Substitutions in a nanobody against an Mrr-like domain protein

The target is the restriction system protein Mrr-like N-terminal domain-containing protein from a Crocinitomicaceae bacterium.

Target sequence: MDSREQLQKSLVCMSLKTFIMSVPKQEDAFYPLLDVLAHGKPMWYENMRKRAKEKHFMHLDSIDLIATHSNGQPLLLNRMGWAKINLCIAGFIRTPARDVVQITEAGLAIWKRGTCGWKDLHATAEWQQKMGSEMPK

Starting nanobody, numbered sequentially along the chain: DVQLQESGGGLVQAGGSLRLSCAASGSVDSLNEMGWWRQAPGKEREFVARIDSDGDTELADSVKGRFTISIDSAENTLALQMNRLKPEDTAVYYCFARDLRLYWGQGTQVTVSS

Predicted starting complex, target first:
Amino acid sequence: MDSREQLQKSLVCMSLKTFIMSVPKQEDAFYPLLDVLAHGKPMWYENMRKRAKEKHFMHLDSIDLIATHSNGQPLLLNRMGWAKINLCIAGFIRTPARDVVQITEAGLAIWKRGTCGWKDLHATAEWQQKMGSEMPK
Amino acid sequence: DVQLQESGGGLVQAGGSLRLSCAASGSVDSLNEMGWWRQAPGKEREFVARIDSDGDTELADSVKGRFTISIDSAENTLALQMNRLKPEDTAVYYCFARDLRLYWGQGTQVTVSS
């Protein structure tokens, strides 16, 4: 096999592998959302998602165009929407008005740690109270 | 609205295994998360395991390495495989599912004898 054919096969293989790069999951969006809210001021929900995508996920724009949720919505946007909801349940973000989001003091404390995962959300009293409050007795 | 039905509980000796199932029906396409909580008599409810719509799983530290959670999306059935069971795993196990609302099953009893 000559070197040109070997290089061409390698480039095709590398191209396929880099294209099958996974879309960020909900957990991957927790810290990015907190980070763009870390200035502490209220923000429009749409601006929060836009800034998070620009700052933390800009390299994924082409994958966004082809990856959709089963309901047809862009997968990354759907996952950021759920990440915001879950951060609200955990008490790291609040919604002071319709379509407005703001980081809380607890959210700032987690943000200062530099990471935020499911374990951080589940450890909050807010999460545990929400999950336990409607459980059958 | 989502309805949940647990099955697979029972009595087992310490060291044994059980597999719990939770069948979900209704408006299941928008569910973000499913999982299990448990409650032993006289104790606080305890998180056991969850799986989200991305396929990410989390297990409580007390069950890591012994329990496995999975979902059959074609049948909308959640499973909890429980291995190397201990008497302290004795509890009523509740399936939950969540979109913007939280749905609970009726619970299934797991009893581990020493």

All structures and outcomes here are computed predictions, and none has been confirmed by experiment.

Trial 1 makes D29G in the binder's CDR1 loop and E58D in CDR2, starting from a design with no reliable pose. Predicted binding is higher, and the variant becomes the reference, the design that later substitutions build on and are compared with. G29 makes no consistent contact, while D58 packs against and hydrogen-bonds to target W118, despite lying near the like-charged target E27. This hints that D58 matters more, but neither change is tested alone.

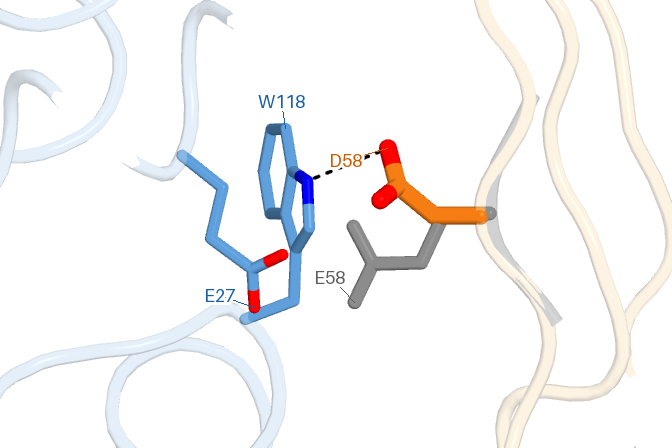
E58D near target E27 and W118, with the old side chain in gray overlaid on the new pose, the new one orange and target residues blue. Dashes in these pictures mark polar contacts in a single prediction; only those that persist from model to model count as bonds in the text.

Trial 2 makes R98Y and L102I in CDR3, where R98 hydrogen-bonds to target N86 and L102 rests on target M131. Of the two designs, the reference is predicted to bind far better. The variant cannot be placed reliably, so the loss cannot be traced to either residue.

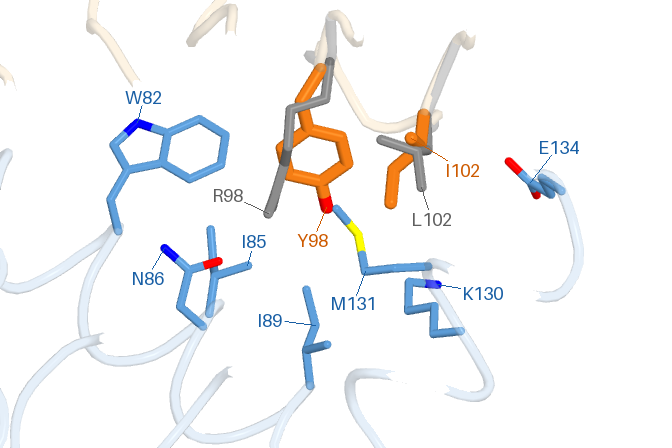
R98Y and L102I overlaid on the earlier pose, near target W82, N86 and M131.

Trial 3 pairs S53D in CDR2 with L102R. S53 grazes target H69, and L102 lies against target M131. The pair is predicted to reduce affinity, and no dependable pose emerges. Putting a charge on a hydrophobic contact may be costly, though S53D could also be responsible.

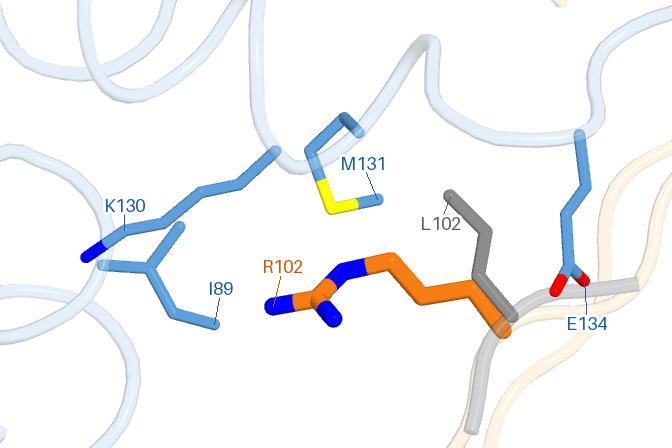
L102R with target I89, K130, M131 and E134.

Trial 4 makes N32Y in CDR1, where the asparagine packs against and hydrogen-bonds to target W82. For predicted binding this is about neutral, and the reference stays. Tyrosine keeps the packing and hydrogen-bonds to target Q26 instead, plausibly an even trade.

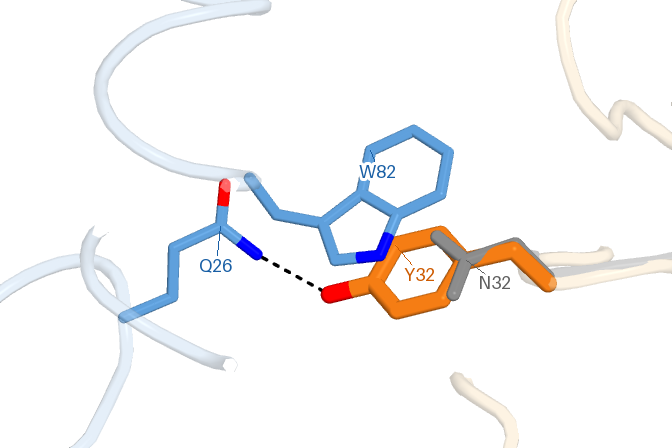
N32Y beside target Q26 and W82.

Trial 5 makes R50T in CDR2, replacing an arginine that lies against target W118. Predicted binding is far higher, and this becomes the reference. The binder repositions, with T50 against target H122. Binder N32 gains a hydrogen bond to target N86, and binder E33 now packs against target W118 and hydrogen-bonds to H122. Binder W37 loses its packing with target H122 and W127, as does binder D56 with target K25. The long arginine probably obstructed a better fit for its neighbours.

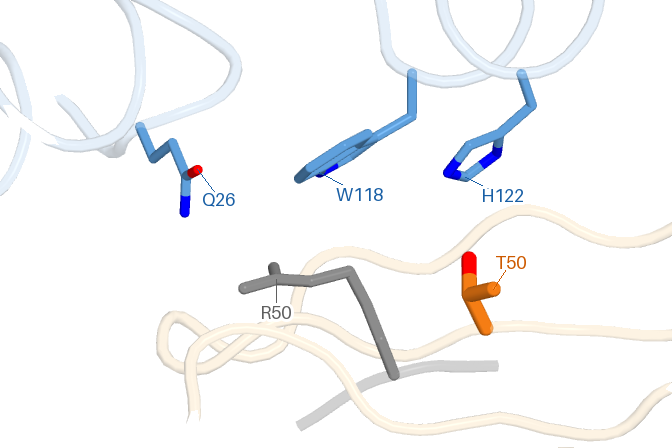
R50T among target Q26, W118 and H122.

Trial 6 makes D56L in CDR2. The aspartate forms a salt bridge with target K25 while touching the like-charged target E27. The reference is the better predicted binder. Leucine touches both residues but cannot form the bridge, and binder R45 loses its packing with target G132. The attraction to K25 seems to outweigh any repulsion from E27.

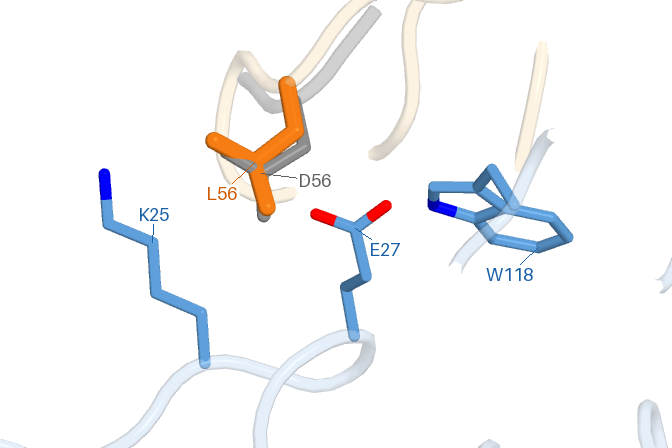
D56L with target K25, E27 and W118.

Trial 7 combines E33D in CDR1 with R98P. E33 contacts target W118 and H122, while R98 bonds to target N86 and leans on target W127. The change is predicted to reduce affinity greatly, leaving no reliable pose. Aspartate may be too short to reach H122, and proline both removes a hydrogen-bonding side chain and constrains the loop; either could be enough.

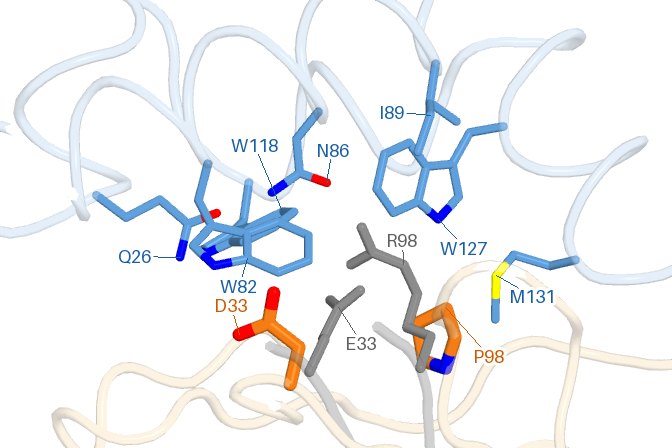
E33D and R98P overlaid on the earlier pose, near target N86, W118 and W127.

Trial 8 makes D54N in CDR2 and D99Y in CDR3. D54 packs against target K25 and R79, forms a salt bridge with R79 and hydrogen-bonds to the backbone of target Q26. D99 only brushes target W82. The pair is very harmful to predicted binding, and the variant finds no settled position. Neutralizing D54 is a plausible cause, but the bulky tyrosine may contribute.

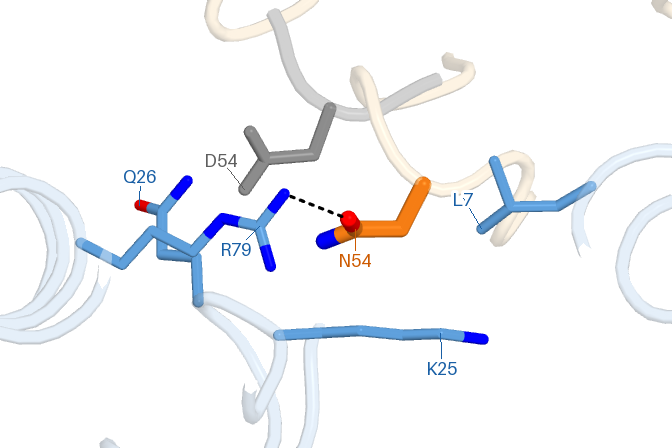
D54N near target K25, Q26 and R79.

Trial 9 makes L59R in CDR2, where the backbone hydrogen-bonds to target K119. Predicted binding holds about steady, so the reference keeps leucine. Arginine makes the same bond, probably because a backbone contact depends little on the side chain.

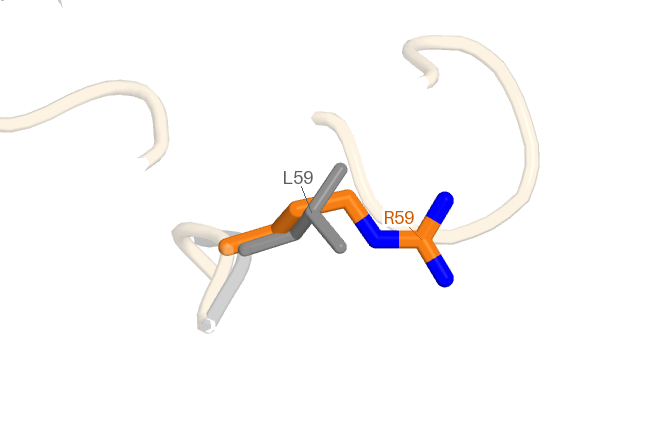
L59R, with no target residue near enough to draw.

Trial 10 combines R98P with L100V in CDR3. R98 contacts target N86 and W127, and L100 sits against target W82 and I85. The reference is by far the better predicted binder, and the variant has no trustworthy pose. Both variants containing P98 behave this way, which casts suspicion on proline without isolating it.

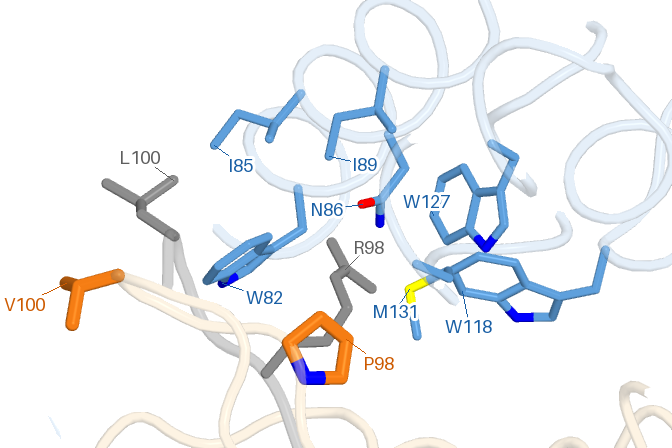
R98P and L100V overlaid on the earlier pose, near target W82, I85, N86 and W127.

Trial 11 makes N32Y and E33Y. N32 touches target W82 and bonds to target N86, while E33 touches target W118 and bonds to target H122. Together they sharply reduce predicted affinity, and no clear pose remains. N32Y alone was tolerated, which points toward E33Y, but that test came before R50T moved the binder.

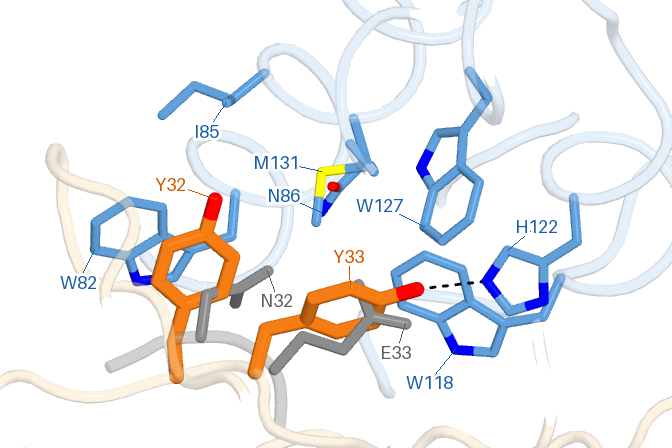
N32Y and E33Y with target W82, N86, W118 and H122.

Trial 12 makes E33S and R98M, replacing side chains that hydrogen-bond to target H122 and N86, respectively. This does great harm to predicted binding. S33 has no consistent contact, and M98 lies against target I89. Binder N32 gains a bond to target Q26, while binder D56 stops packing against target E27. The new contacts apparently cannot make up for the two lost hydrogen bonds.

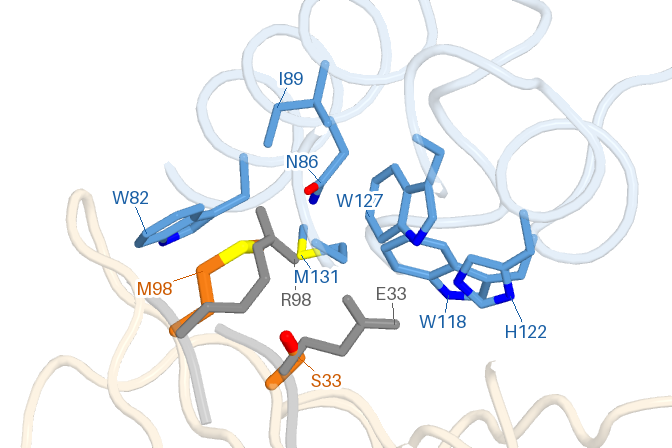
E33S and R98M with target N86, I89, W118 and H122.

Trial 13 makes N32T alone, at the residue that meets target W82 and N86. Predicted binding is far lower, and the binder cannot be placed with confidence. Threonine branches close to the backbone, unlike asparagine or the earlier tyrosine, so it may fit poorly or fail to reach a hydrogen-bond partner.

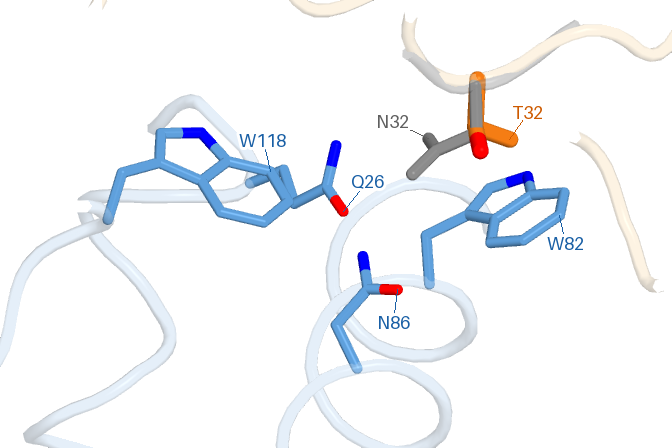
N32T overlaid on the earlier pose, near target Q26, W82 and N86.

Trial 14 makes D58Q. The aspartate nestles against target W118, K119 and H122, with a salt bridge to K119 and a hydrogen bond to H122. Of the two designs, the reference is expected to bind better. Glutamine keeps only the W118 contact, and binder D56 loses its packing with target E27. This site seems to suit a short, negatively charged side chain.

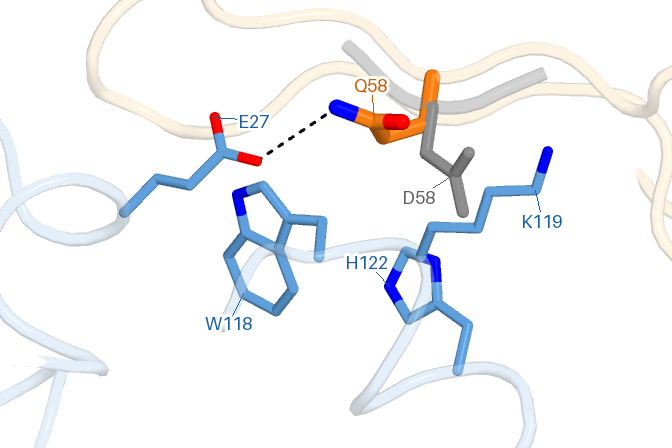
D58Q among target E27, W118, K119 and H122.

Trial 15 makes T50V and D99N. T50 rests on target H122, and D99 lightly touches target W82. The pair greatly reduces modelled affinity. V50 and N99 pack against those same partners, but the binder moves, and its F47, D56 and D58 lose packing with target H122, E27 and W118, respectively. Valine is about the size of threonine, so the missing hydroxyl may matter, as may the lost charge at 99.

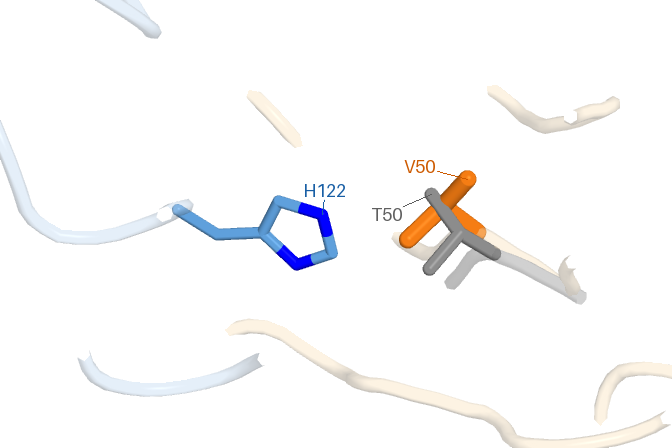
T50V beside target H122.

Trial 16 makes D58M and L100V. D58 engages target W118, K119 and H122, and L100 meets target W82 and I85. The combination is very damaging to predicted binding. Methionine retains the packing but neither the salt bridge nor the hydrogen bond, and V100 trades its packing for a backbone hydrogen bond to target K130. Binder R45 and D56 also lose packing with target G132 and E27. As with D58Q, packing alone seems insufficient at 58, although L100V may share the blame.

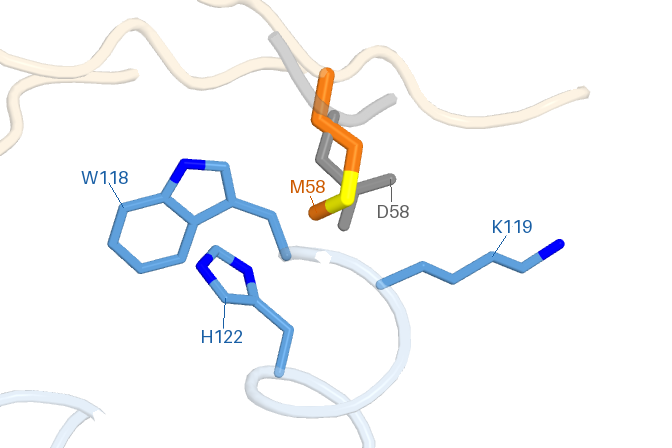
D58M with target W118, K119 and H122.

Trial 17 makes D99E and L102R. D99 skims target W82, while L102 lies against target M131 and E134. Predicted binding is far lower. Yet E99 packs against W82, and R102 touches target K130 and M131, bonds to the K130 backbone and forms a salt bridge with E134. Binder N32 gains a bond to target Q26, while binder W104 loses its hydrogen bond and packing with E134. That loss may contribute, but the contacts do not explain so large a drop.

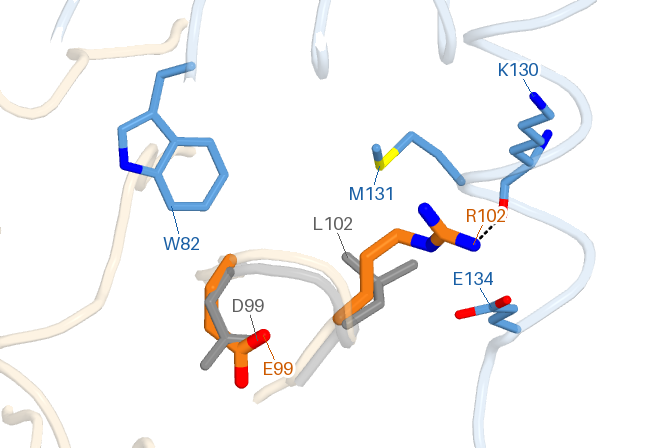
D99E and L102R with target W82, K130, M131 and E134.

Trial 18 makes L31F in CDR1 and T50S. L31 has no consistent target contact, and T50 rests on target H122. The variant is the better predicted binder and becomes the reference. F31 likewise makes no steady contact, and S50 only grazes H122. Binder L100 loses its packing with target I85, and binder W104 its bond to the backbone of target E134. These contacts do not account for the gain, which might come from extra room at 50 or an effect of F31 on loop shape.

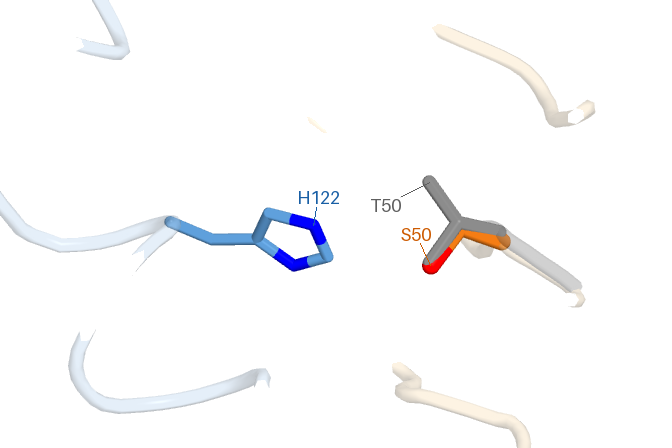
T50S beside target H122.

The best design overall carries D29G, L31F, R50S and E58D. It has a confidently modelled interface and is predicted to bind far better than the start.

Its sequence: DVQLQESGGGLVQAGGSLRLSCAASGSVGSFNEMGWWRQAPGKEREFVASIDSDGDTDLADSVKGRFTISIDSAENTLALQMNRLKPEDTAVYYCFARDLRLYWGQGTQVTVSS

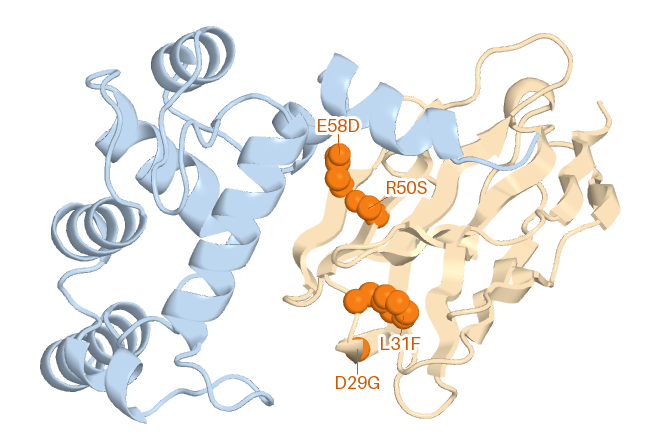
The final complex, with the target pale blue, the binder pale orange and side chains that differ from the start as orange spheres.

On this largely helical site, the predictions favor acidic CDR2 side chains facing the target's positive charges: D56 for target K25, D58 for target K119 and H122, and probably D54 for target R79. They also favor a small residue at binder position 50, beside target H122, perhaps best with a hydroxyl. In CDR1 they favor N32, which hydrogen-bonds to target Q26 and N86 and packs against target W82.

Paired substitutions suggest, less firmly, keeping the long polar E33 and R98 to reach target H122 and N86, and leucines at 100 and 102 against target W82 and M131. Binder W37, Y94, F96 and W104 add aromatic packing along the target stretch from Q128 to P136, and binder D52 and D61 bond to target W118 and K119, though none of these is varied.

The predictions argue against arginine at 50, threonine at 32, removing the charge at 56 or 58, and probably proline at 98. They also favor preserving the existing fit over simply adding contacts, since even a new salt bridge can accompany much weaker predicted binding.